# Swaps in a minibinder against a HicB-like antitoxin

The target is a HicB-like antitoxin of toxin-antitoxin system domain-containing protein from Pseudomonadota.

Target sequence: MLRYPVVLTPDDDGSLLVTCPDLPEVTSFGDDEAEALIHGADAVATALKGRITARQPIPEPSPITDRSVALSSLIALKLELYRAMAETNVRKADLVRRLQVHPPQVDRLLDLDHDSRLDQLEAALTACGREIVVATRAA

Starting binder sequence: RKYRFRIDVPAPNEEEYEELFRALKKVAREEKGKKDAVTMVFSPDRDGGYRLSVFVSSEDLARKLRKVLEQ

The predicted pose of the binder on its target:
Amino acid sequence: MLRYPVVLTPDDDGSLLVTCPDLPEVTSFGDDEAEALIHGADAVATALKGRITARQPIPEPSPITDRSVALSSLIALKLELYRAMAETNVRKADLVRRLQVHPPQVDRLLDLDHDSRLDQLEAALTACGREIVVATRAA
Amino acid sequence: RKYRFRIDVPAPNEEEYEELFRALKKVAREEKGKKDAVTMVFSPDRDGGYRLSVFVSSEDLARKLRKVLEQ
Repeated sequence: MLRYPVVLTPDDDGSLLVTCPDLPEVTSFGDDEAEALIHGADAVATALKGRITARQPIPEPSPITDRSVALSSLIALKLELYRAMAETNVRKADLVRRLQVHPPQVDRLLDLDHDSRLDQLEAALTACGREIVVATRAA
Repeated sequence: RKYRFRIDVPAPNEEEYEELFRALKKVAREEKGKKDAVTMVFSPDRDGGYRLSVFVSSEDLARKLRKVLEQ
């Protein structure tokens, strides 16, 4: 599970503004803390999607000292694929050739909203010289 | 939540972004139902300006927000 810290700031109209120190483009709000955190998670995911589309770096989360929002492990793996492609200068067209798939299949691997299969993500990461290591810990 | 509707608004500077954000936030808070979702993302644009992207879950709310932008 991937978490980014968020800041909730009371606004003059009684709402809570949501910002993310690592993702300055995140600007959202909620009528209470629960709604603000839900909208914040959506905004963080949306900002990360925008970074992928714009070929921009994905910042590592800053240390969490208060509130945070969670992103799925599936999203975390897709972000790792995106980073691995940048590190190794592997482009979408290279994955099309190396994995012998069609371009939309590669697009879906980098689509944070698509429910991609783990074996497909693993194959793409392997093509970039990456290995998935699985660990869990007590919550 | 699936955001089915998207509105993209250019904002040439931070001052215009803030004006747009406040106007859209006011209308969104006034008009959204309990099932509606709205989020806004503020991004630098390729041409040196900014882009405000508004994601909404309902067509009705999206239409109301578009009216704010058209004056």

Nothing here is measured at the bench: all structures and effects on binding are computed predictions.

## Trial 1: V41L

V41, on the binder's second strand, rests against target E25 and T46. The swap to leucine is predicted to boost binding and joins the running best. L41 keeps both contacts and also reaches target V26 and A47, so the longer hydrophobic side chain probably fills this patch better. Nearby, binder T39 trades a hydrogen bond to target S28 for contact with target T46.

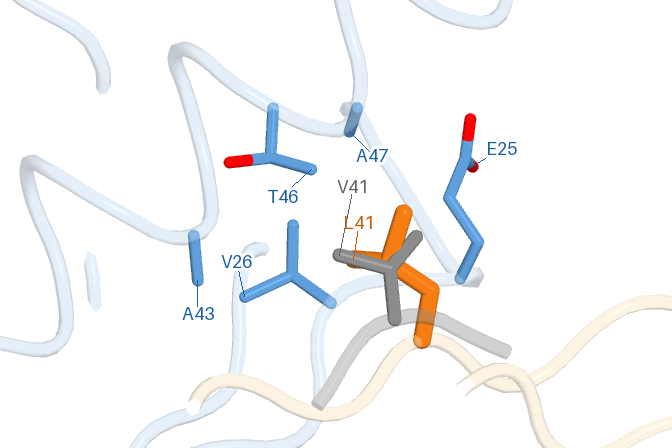
V41L beside target E25, V26, A43, T46 and A47, with the old side chain gray, the new one orange and target residues blue. These views use one predicted model apiece and draw its polar contacts as dashes; the discussion ignores those that don't recur across predictions.

## Trial 2: K25I

K25, on the binder's first helix, forms salt bridges with target D11 and D13, hydrogen bonds to S15 and lies against F29. With isoleucine there, the design ranks far lower and cannot be placed reliably on the target. A hydrocarbon side chain offers neither charge nor a hydrogen bond donor, which this acidic patch likely needs.

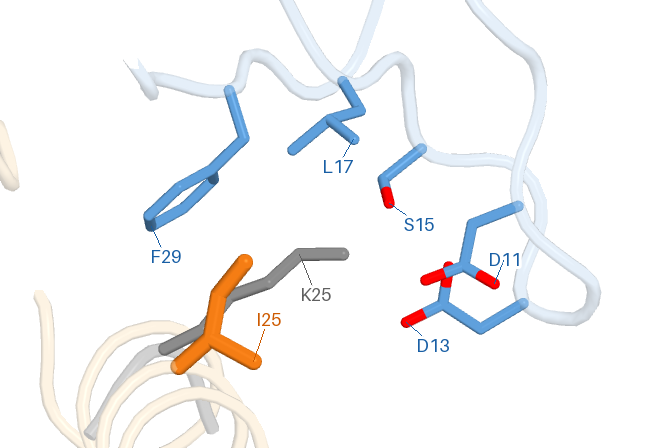
K25I with target D11, D13, S15, L17 and F29.

## Trial 3: K2R, K25P and L41F

Binder loop residue K2 pairs with target D42, K25 with target D11 and D13, and L41 touches target E25, V26, T46 and A47. Together the swaps are predicted to be severely damaging. No dependable bound arrangement emerges. Proline removes a charge and may distort the helix, while phenylalanine may crowd its site, but the effects cannot be separated.

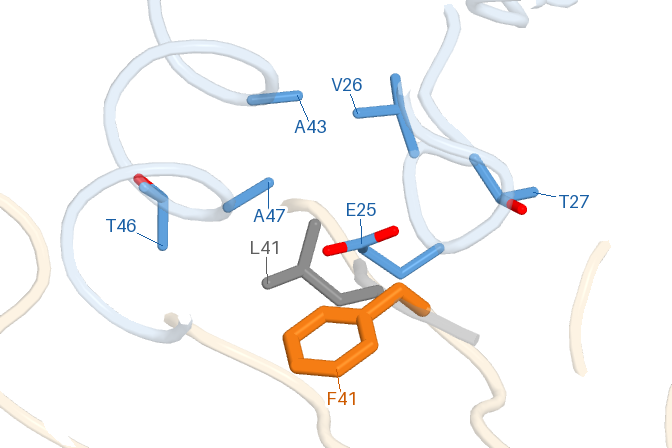
L41F, laid onto the earlier design's pose, with target E25, V26, T27, A43, T46 and A47.

## Trial 4: K25Y and R29H

Binder K25 engages target D11 and D13. One helical turn along, R29 forms salt bridges with target D13 and D31, bonds to the D13 backbone and touches S15 and F29. This variant comes out far behind in the prediction, with its placement unresolved. Tyrosine is neutral and histidine mostly so, suggesting that the helix loses its attraction to the aspartates.

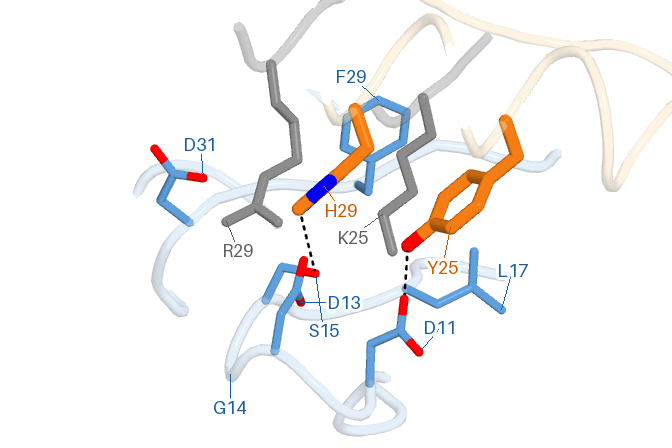
K25Y and R29H with target D11, D13, S15, F29 and D31.

## Trial 5: Y17A and F21V

On the binder's first helix, Y17 grazes target T27, while F21 lies across target L17, T27 and F29. The double swap ranks lower. A17 has no lasting contact, and V21 reaches only target T27. Shortening both side chains probably leaves this surface less well covered, though either swap could be responsible.

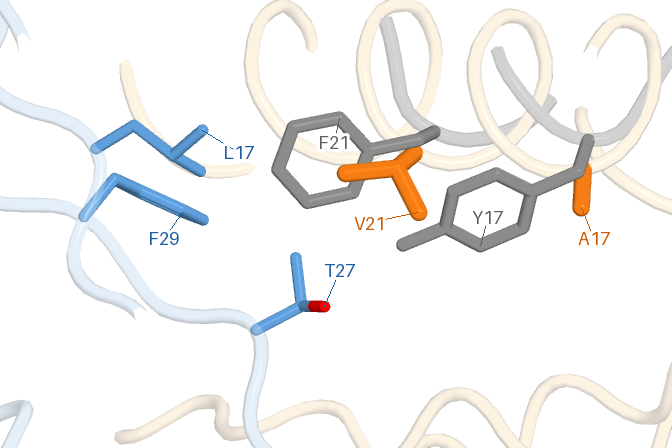
F21V and Y17A with target L17, T27 and F29.

## Trial 6: F21R

Arginine replaces the binder ring that meets target L17, T27 and F29. The swap is predicted to be tolerated, with about the same rank, and the running best keeps F21. R21 makes a salt bridge with target D11, and binder K25 gains one with target D12. The new charge pairing may offset the lost hydrophobic contact.

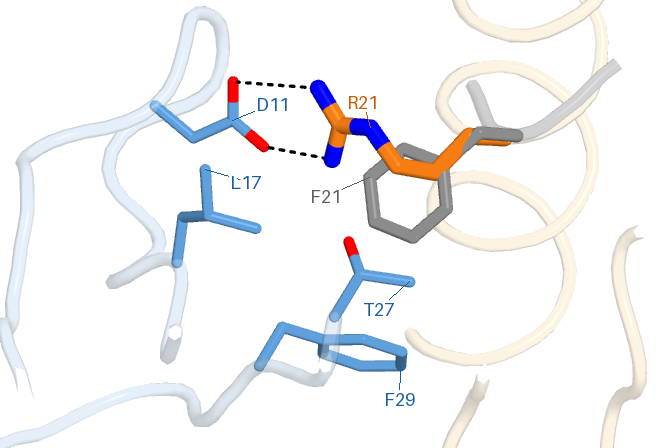
F21R with target D11, L17, T27 and F29.

## Trial 7: R1N, K25W and L41N

The binder's terminal R1 brushes target D113, K25 pairs with target D11 and D13, and L41 sits by target T46 and A47. These swaps are predicted to diminish binding sharply. The complex is too uncertain for its contacts to be read. Losing the lysine's charge and making position 41 polar are both plausible causes.

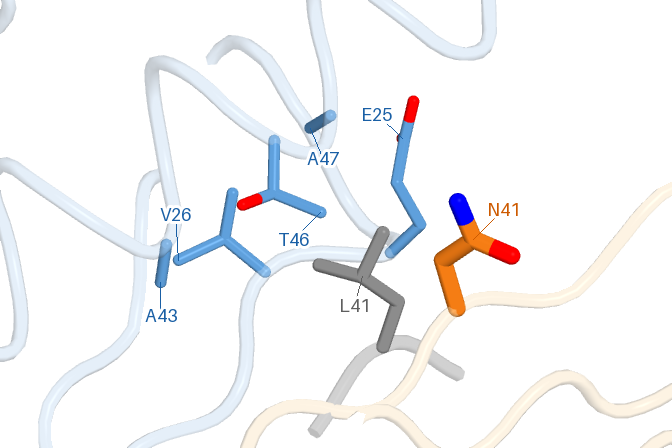
L41N with target E25, V26, A43, T46 and A47.

## Trial 8: K32R and F55L

Binder loop residue K32 lightly touches target E35 and H39, and F55, on the third strand, leans on target T46. The variant comes out about level in the prediction and is not kept. R32 forms salt bridges with target D31 and E35, and L55 still meets T46. Binder F21, T39 and L41 each lose some packing, which may cancel the gains.

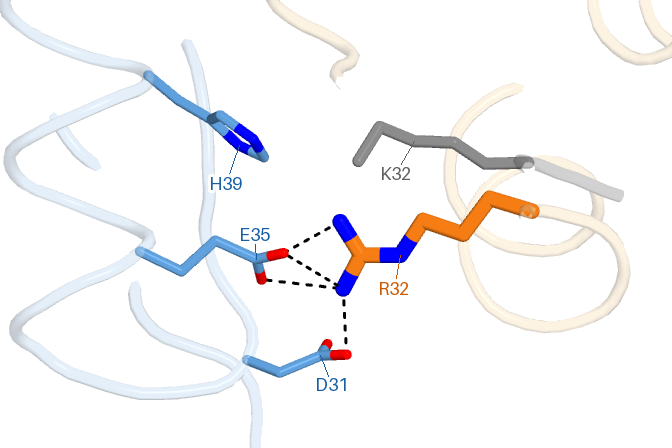
K32R with target D31, E35 and H39.

## Trial 9: L41H

Binder L41 nestles among target E25, V26, T46 and A47. Histidine in its place ranks lower. It keeps all these contacts except V26, so reach is probably a lesser problem than chemistry: a polar ring suits the methyl groups of target T46 and A47 less well than leucine does.

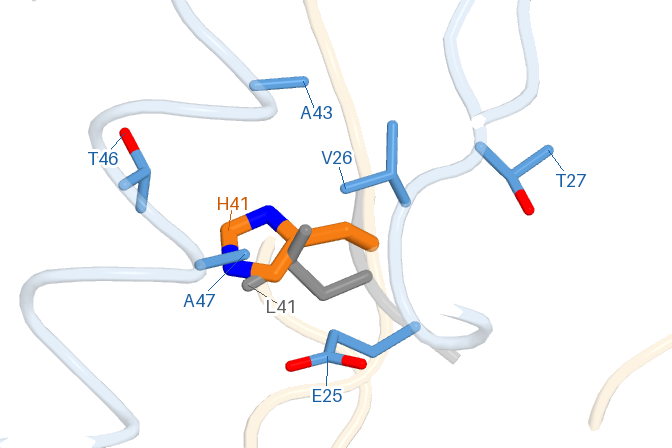
L41H with target E25, V26, T27, A43, T46 and A47.

## Trial 10: Y3H and A28Q

Y3, in the binder's opening loop, lies against target D42 and hydrogen bonds to it, while A28 on the first helix just reaches target F29. The pair is predicted to be highly damaging. H3 has no stable contact, although Q28 meets target F29 and bonds to H39, and new salt bridges appear elsewhere. Loss of the tyrosine or crowding by glutamine may outweigh these additions, but the contacts do not explain so large a drop.

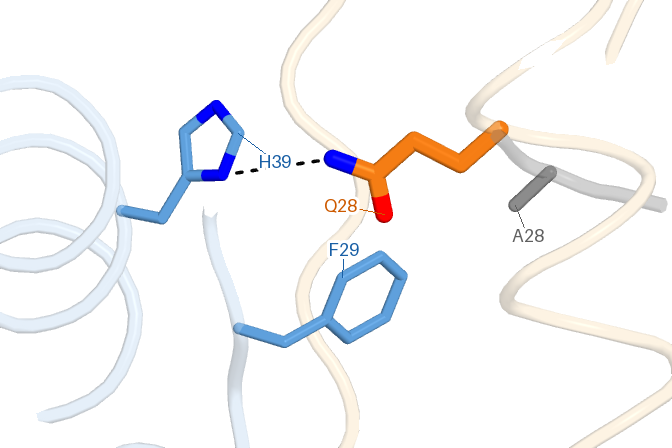
A28Q with target F29 and H39.

## Trial 11: K25R

Binder K25 contacts target D11, D13, S15 and F29, and arginine carries the same charge. The swap comes out behind in the prediction. R25 retains both salt bridges and the contact with target F29 but lacks the hydrogen bond to S15. Charge alone seems insufficient, and lysine's compact tip may fit better among these partners.

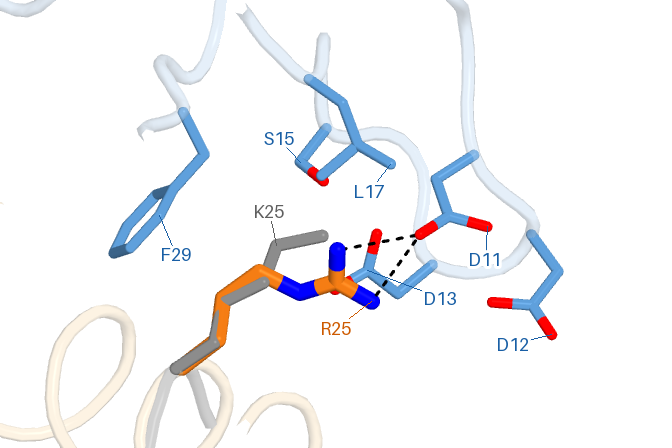
K25R with target D11, D12, D13, S15, L17 and F29.

## Trial 12: R29M and K32T

Binder R29 bridges target D13 and D31, and K32 skims target E35 and H39. The variant ranks much lower and has no trustworthy docked position. Removing two positive charges opposite an acidic surface is the likely cause, with each swap's share unknown.

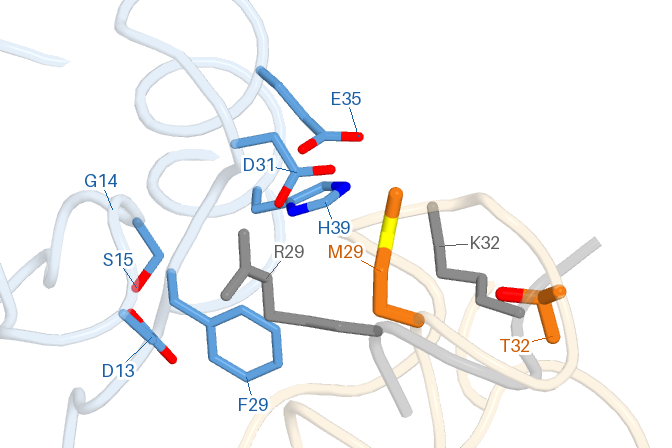
R29M and K32T, laid onto the earlier design's pose, with target D13, S15, F29, D31, E35 and H39.

## Trial 13: R29N and K32Q

Neutral amides now replace binder R29, the partner of target D13 and D31, and K32, near target E35. The change is predicted to diminish binding. N29 hydrogen bonds to target D13, Q32 finds no regular partner, and binder Y3 loses its bond to target D42. An amide seems to be only a partial substitute for the salt bridges.

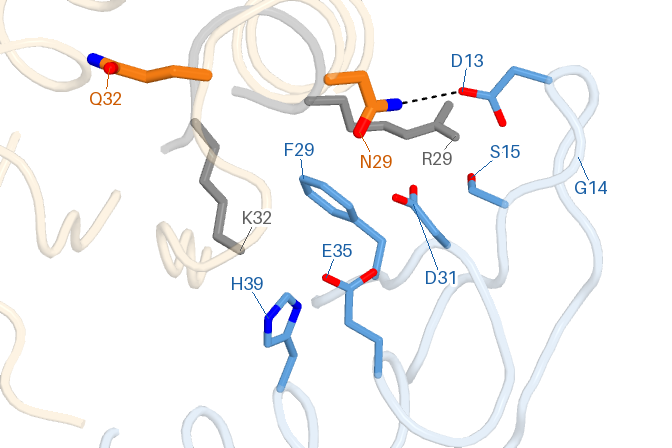
R29N and K32Q with target D13, S15, F29, D31, E35 and H39.

## Trial 14: K2P, G33K and F42A

Binder K2 pairs with target D42, loop residue G33 has no consistent contact, and F42 on the second strand shares a backbone hydrogen bond with target E25. The rank is essentially unchanged, and the running best still carries only V41L. Neither P2 nor K33 engages the target, while A42 keeps the backbone bond. That bond needs no aromatic ring, and the K2 salt bridge appears dispensable in this combination.

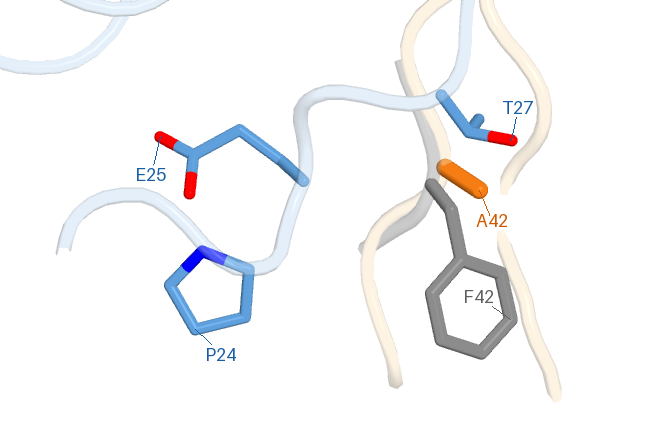
F42A with target P24, E25 and T27.

## Trial 15: R29Y

Binder R29, with its salt bridges to target D13 and D31, is swapped on its own. Tyrosine is predicted to be damaging. Y29 lies along target D13, S15, F29 and D31 and hydrogen bonds to D31. The site stays covered, which points to the missing charge as the likely cost.

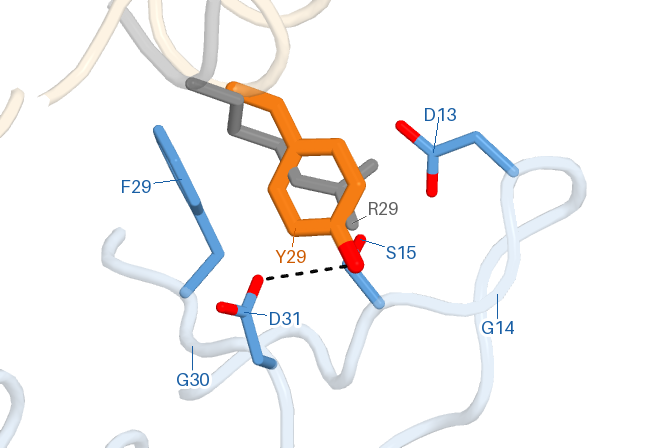
R29Y with target D13, S15, F29 and D31.

## Trial 16: R22Q and S43F

R22 on the binder's first helix has no persistent contact, and S43 on the second strand only grazes target E25. The pair ranks higher, and both swaps enter the running best. Q22 sits at the edge of target D11 and D13, and F43 rests against target E25. Elsewhere, binder R1 gains a backbone hydrogen bond to target K49 and K32 a salt bridge with target D31, while binder R29 and M40 lose contact with target F29. The ring may help by covering the glutamate's carbon chain, but neither swap is tested alone.

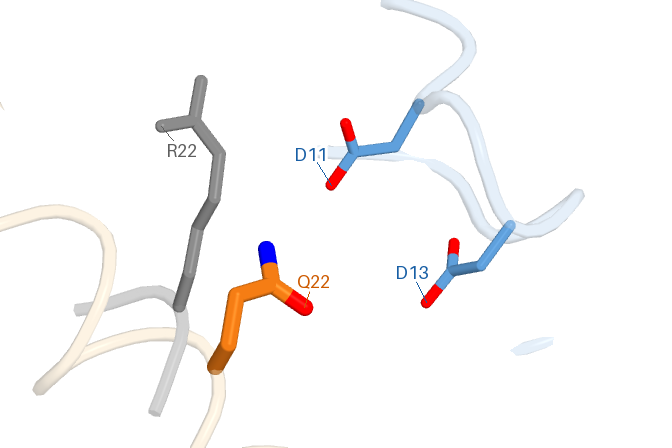
R22Q with target D11 and D13.

## Trial 17: R1N, L41I and F43V

Binder R1 bonds to target K49, L41 touches target E25, V26, T46 and A47, and F43 covers target E25. The prediction puts this variant far behind. N1 merely brushes target D113, V43 has no lasting contact, and I41 exchanges target V26 and A47 for A43. Isoleucine branches close to the backbone, as the original valine does, and may fit less well than leucine, although the losses at positions 1 and 43 could matter as much.

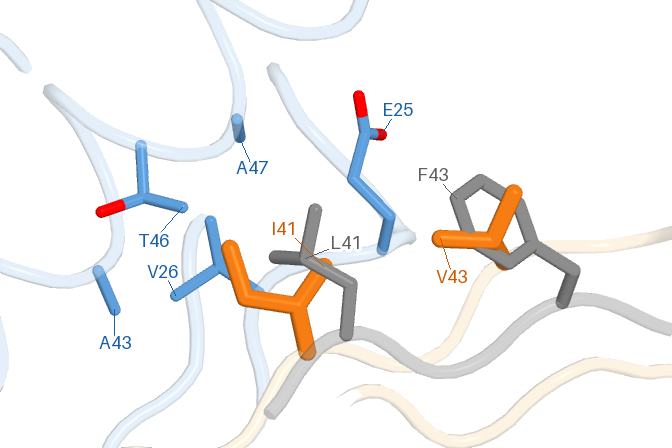
L41I and F43V with target E25, V26, A43, T46 and A47.

## Trial 18: Y3L

Binder Y3 both touches target D42 and hydrogen bonds to it. With leucine, the design ranks lower. L3 makes only glancing contact with target D42 and T46, and the links from binder R1 to target K49 and from binder K32 to target D31 disappear. Leucine cannot donate a side-chain hydrogen bond, and a new salt bridge from R1 to target D42 apparently does not compensate.

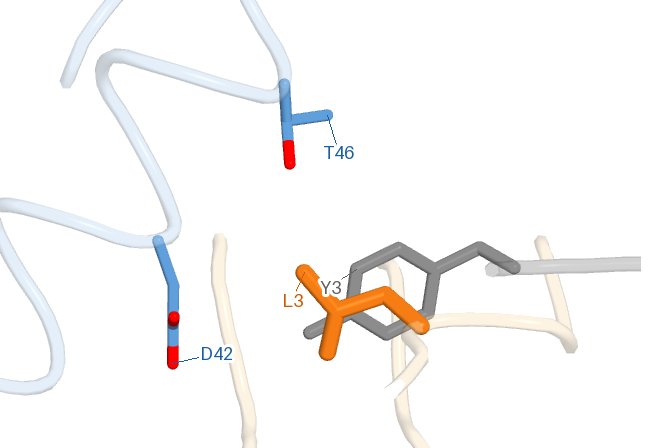
Y3L with target D42 and T46.

## Trial 19: F21R, A37K and F42G

Binder F21 lies on target L17, T27 and F29, loop residue A37 has no regular contact, and F42 bonds through its backbone to target E25. The combination is predicted to be advantageous and becomes the running best. R21 hydrogen bonds to target T27, K37 has no steady partner, and G42 preserves the backbone bond. Binder M40 regains target F29, while R1 loses target K49. F21R alone made little difference in trial 6, and these contacts do not clearly explain the gain.

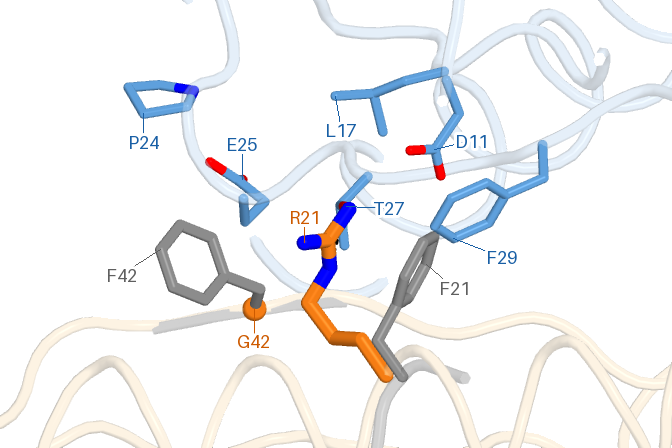
F21R and F42G with target D11, L17, P24, E25, T27 and F29.

## The final design

The best design carries F21R, R22Q, A37K, V41L, F42G and S43F. It ranks far higher than the starting binder, and its interface is predicted with confidence.

Final binder sequence: RKYRFRIDVPAPNEEEYEELRQALKKVAREEKGKKDKVTMLGFPDRDGGYRLSVFVSSEDLARKLRKVLEQ

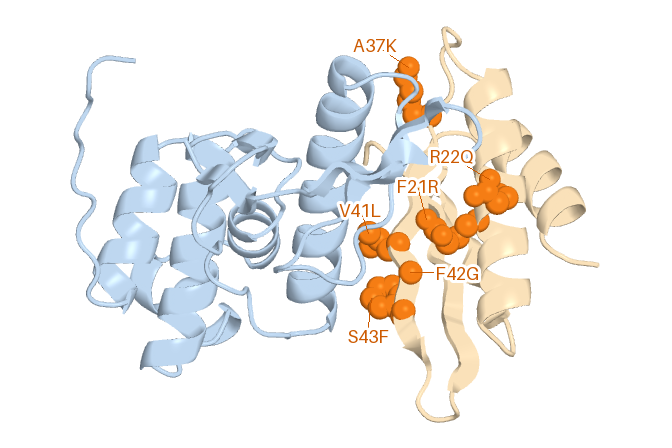
The whole final complex, with the target pale blue, the binder pale orange and side chains that differ from the start as orange spheres.

## What this target wants from a binder

The predictions favor positive charge on the binder's first helix: lysine at 25 for target D11, D13 and S15, and arginine at 29 for target D13 and D31. Every variant that changes either ranks lower, even K25R.

On the second strand, they favor leucine at 41, against target E25, T46 and A47, over valine or histidine. Binder position 42 bonds to target E25 through its backbone and accepts small residues in the combinations tried. Phenylalanine at 43 looks useful against the same glutamate, though it is only tested alongside other swaps. In the binder's opening loop, tyrosine at 3 is the preferred partner for target D42.

There is more freedom at binder position 21, which takes phenylalanine or arginine, and K32R with F55L is tolerated. The changes to avoid, as modelled, are neutralizing 25 or 29, making 41 polar or shorter, removing the tyrosine at 3, and shrinking 17 and 21 together. Extra salt bridges elsewhere do not reliably make up for such losses.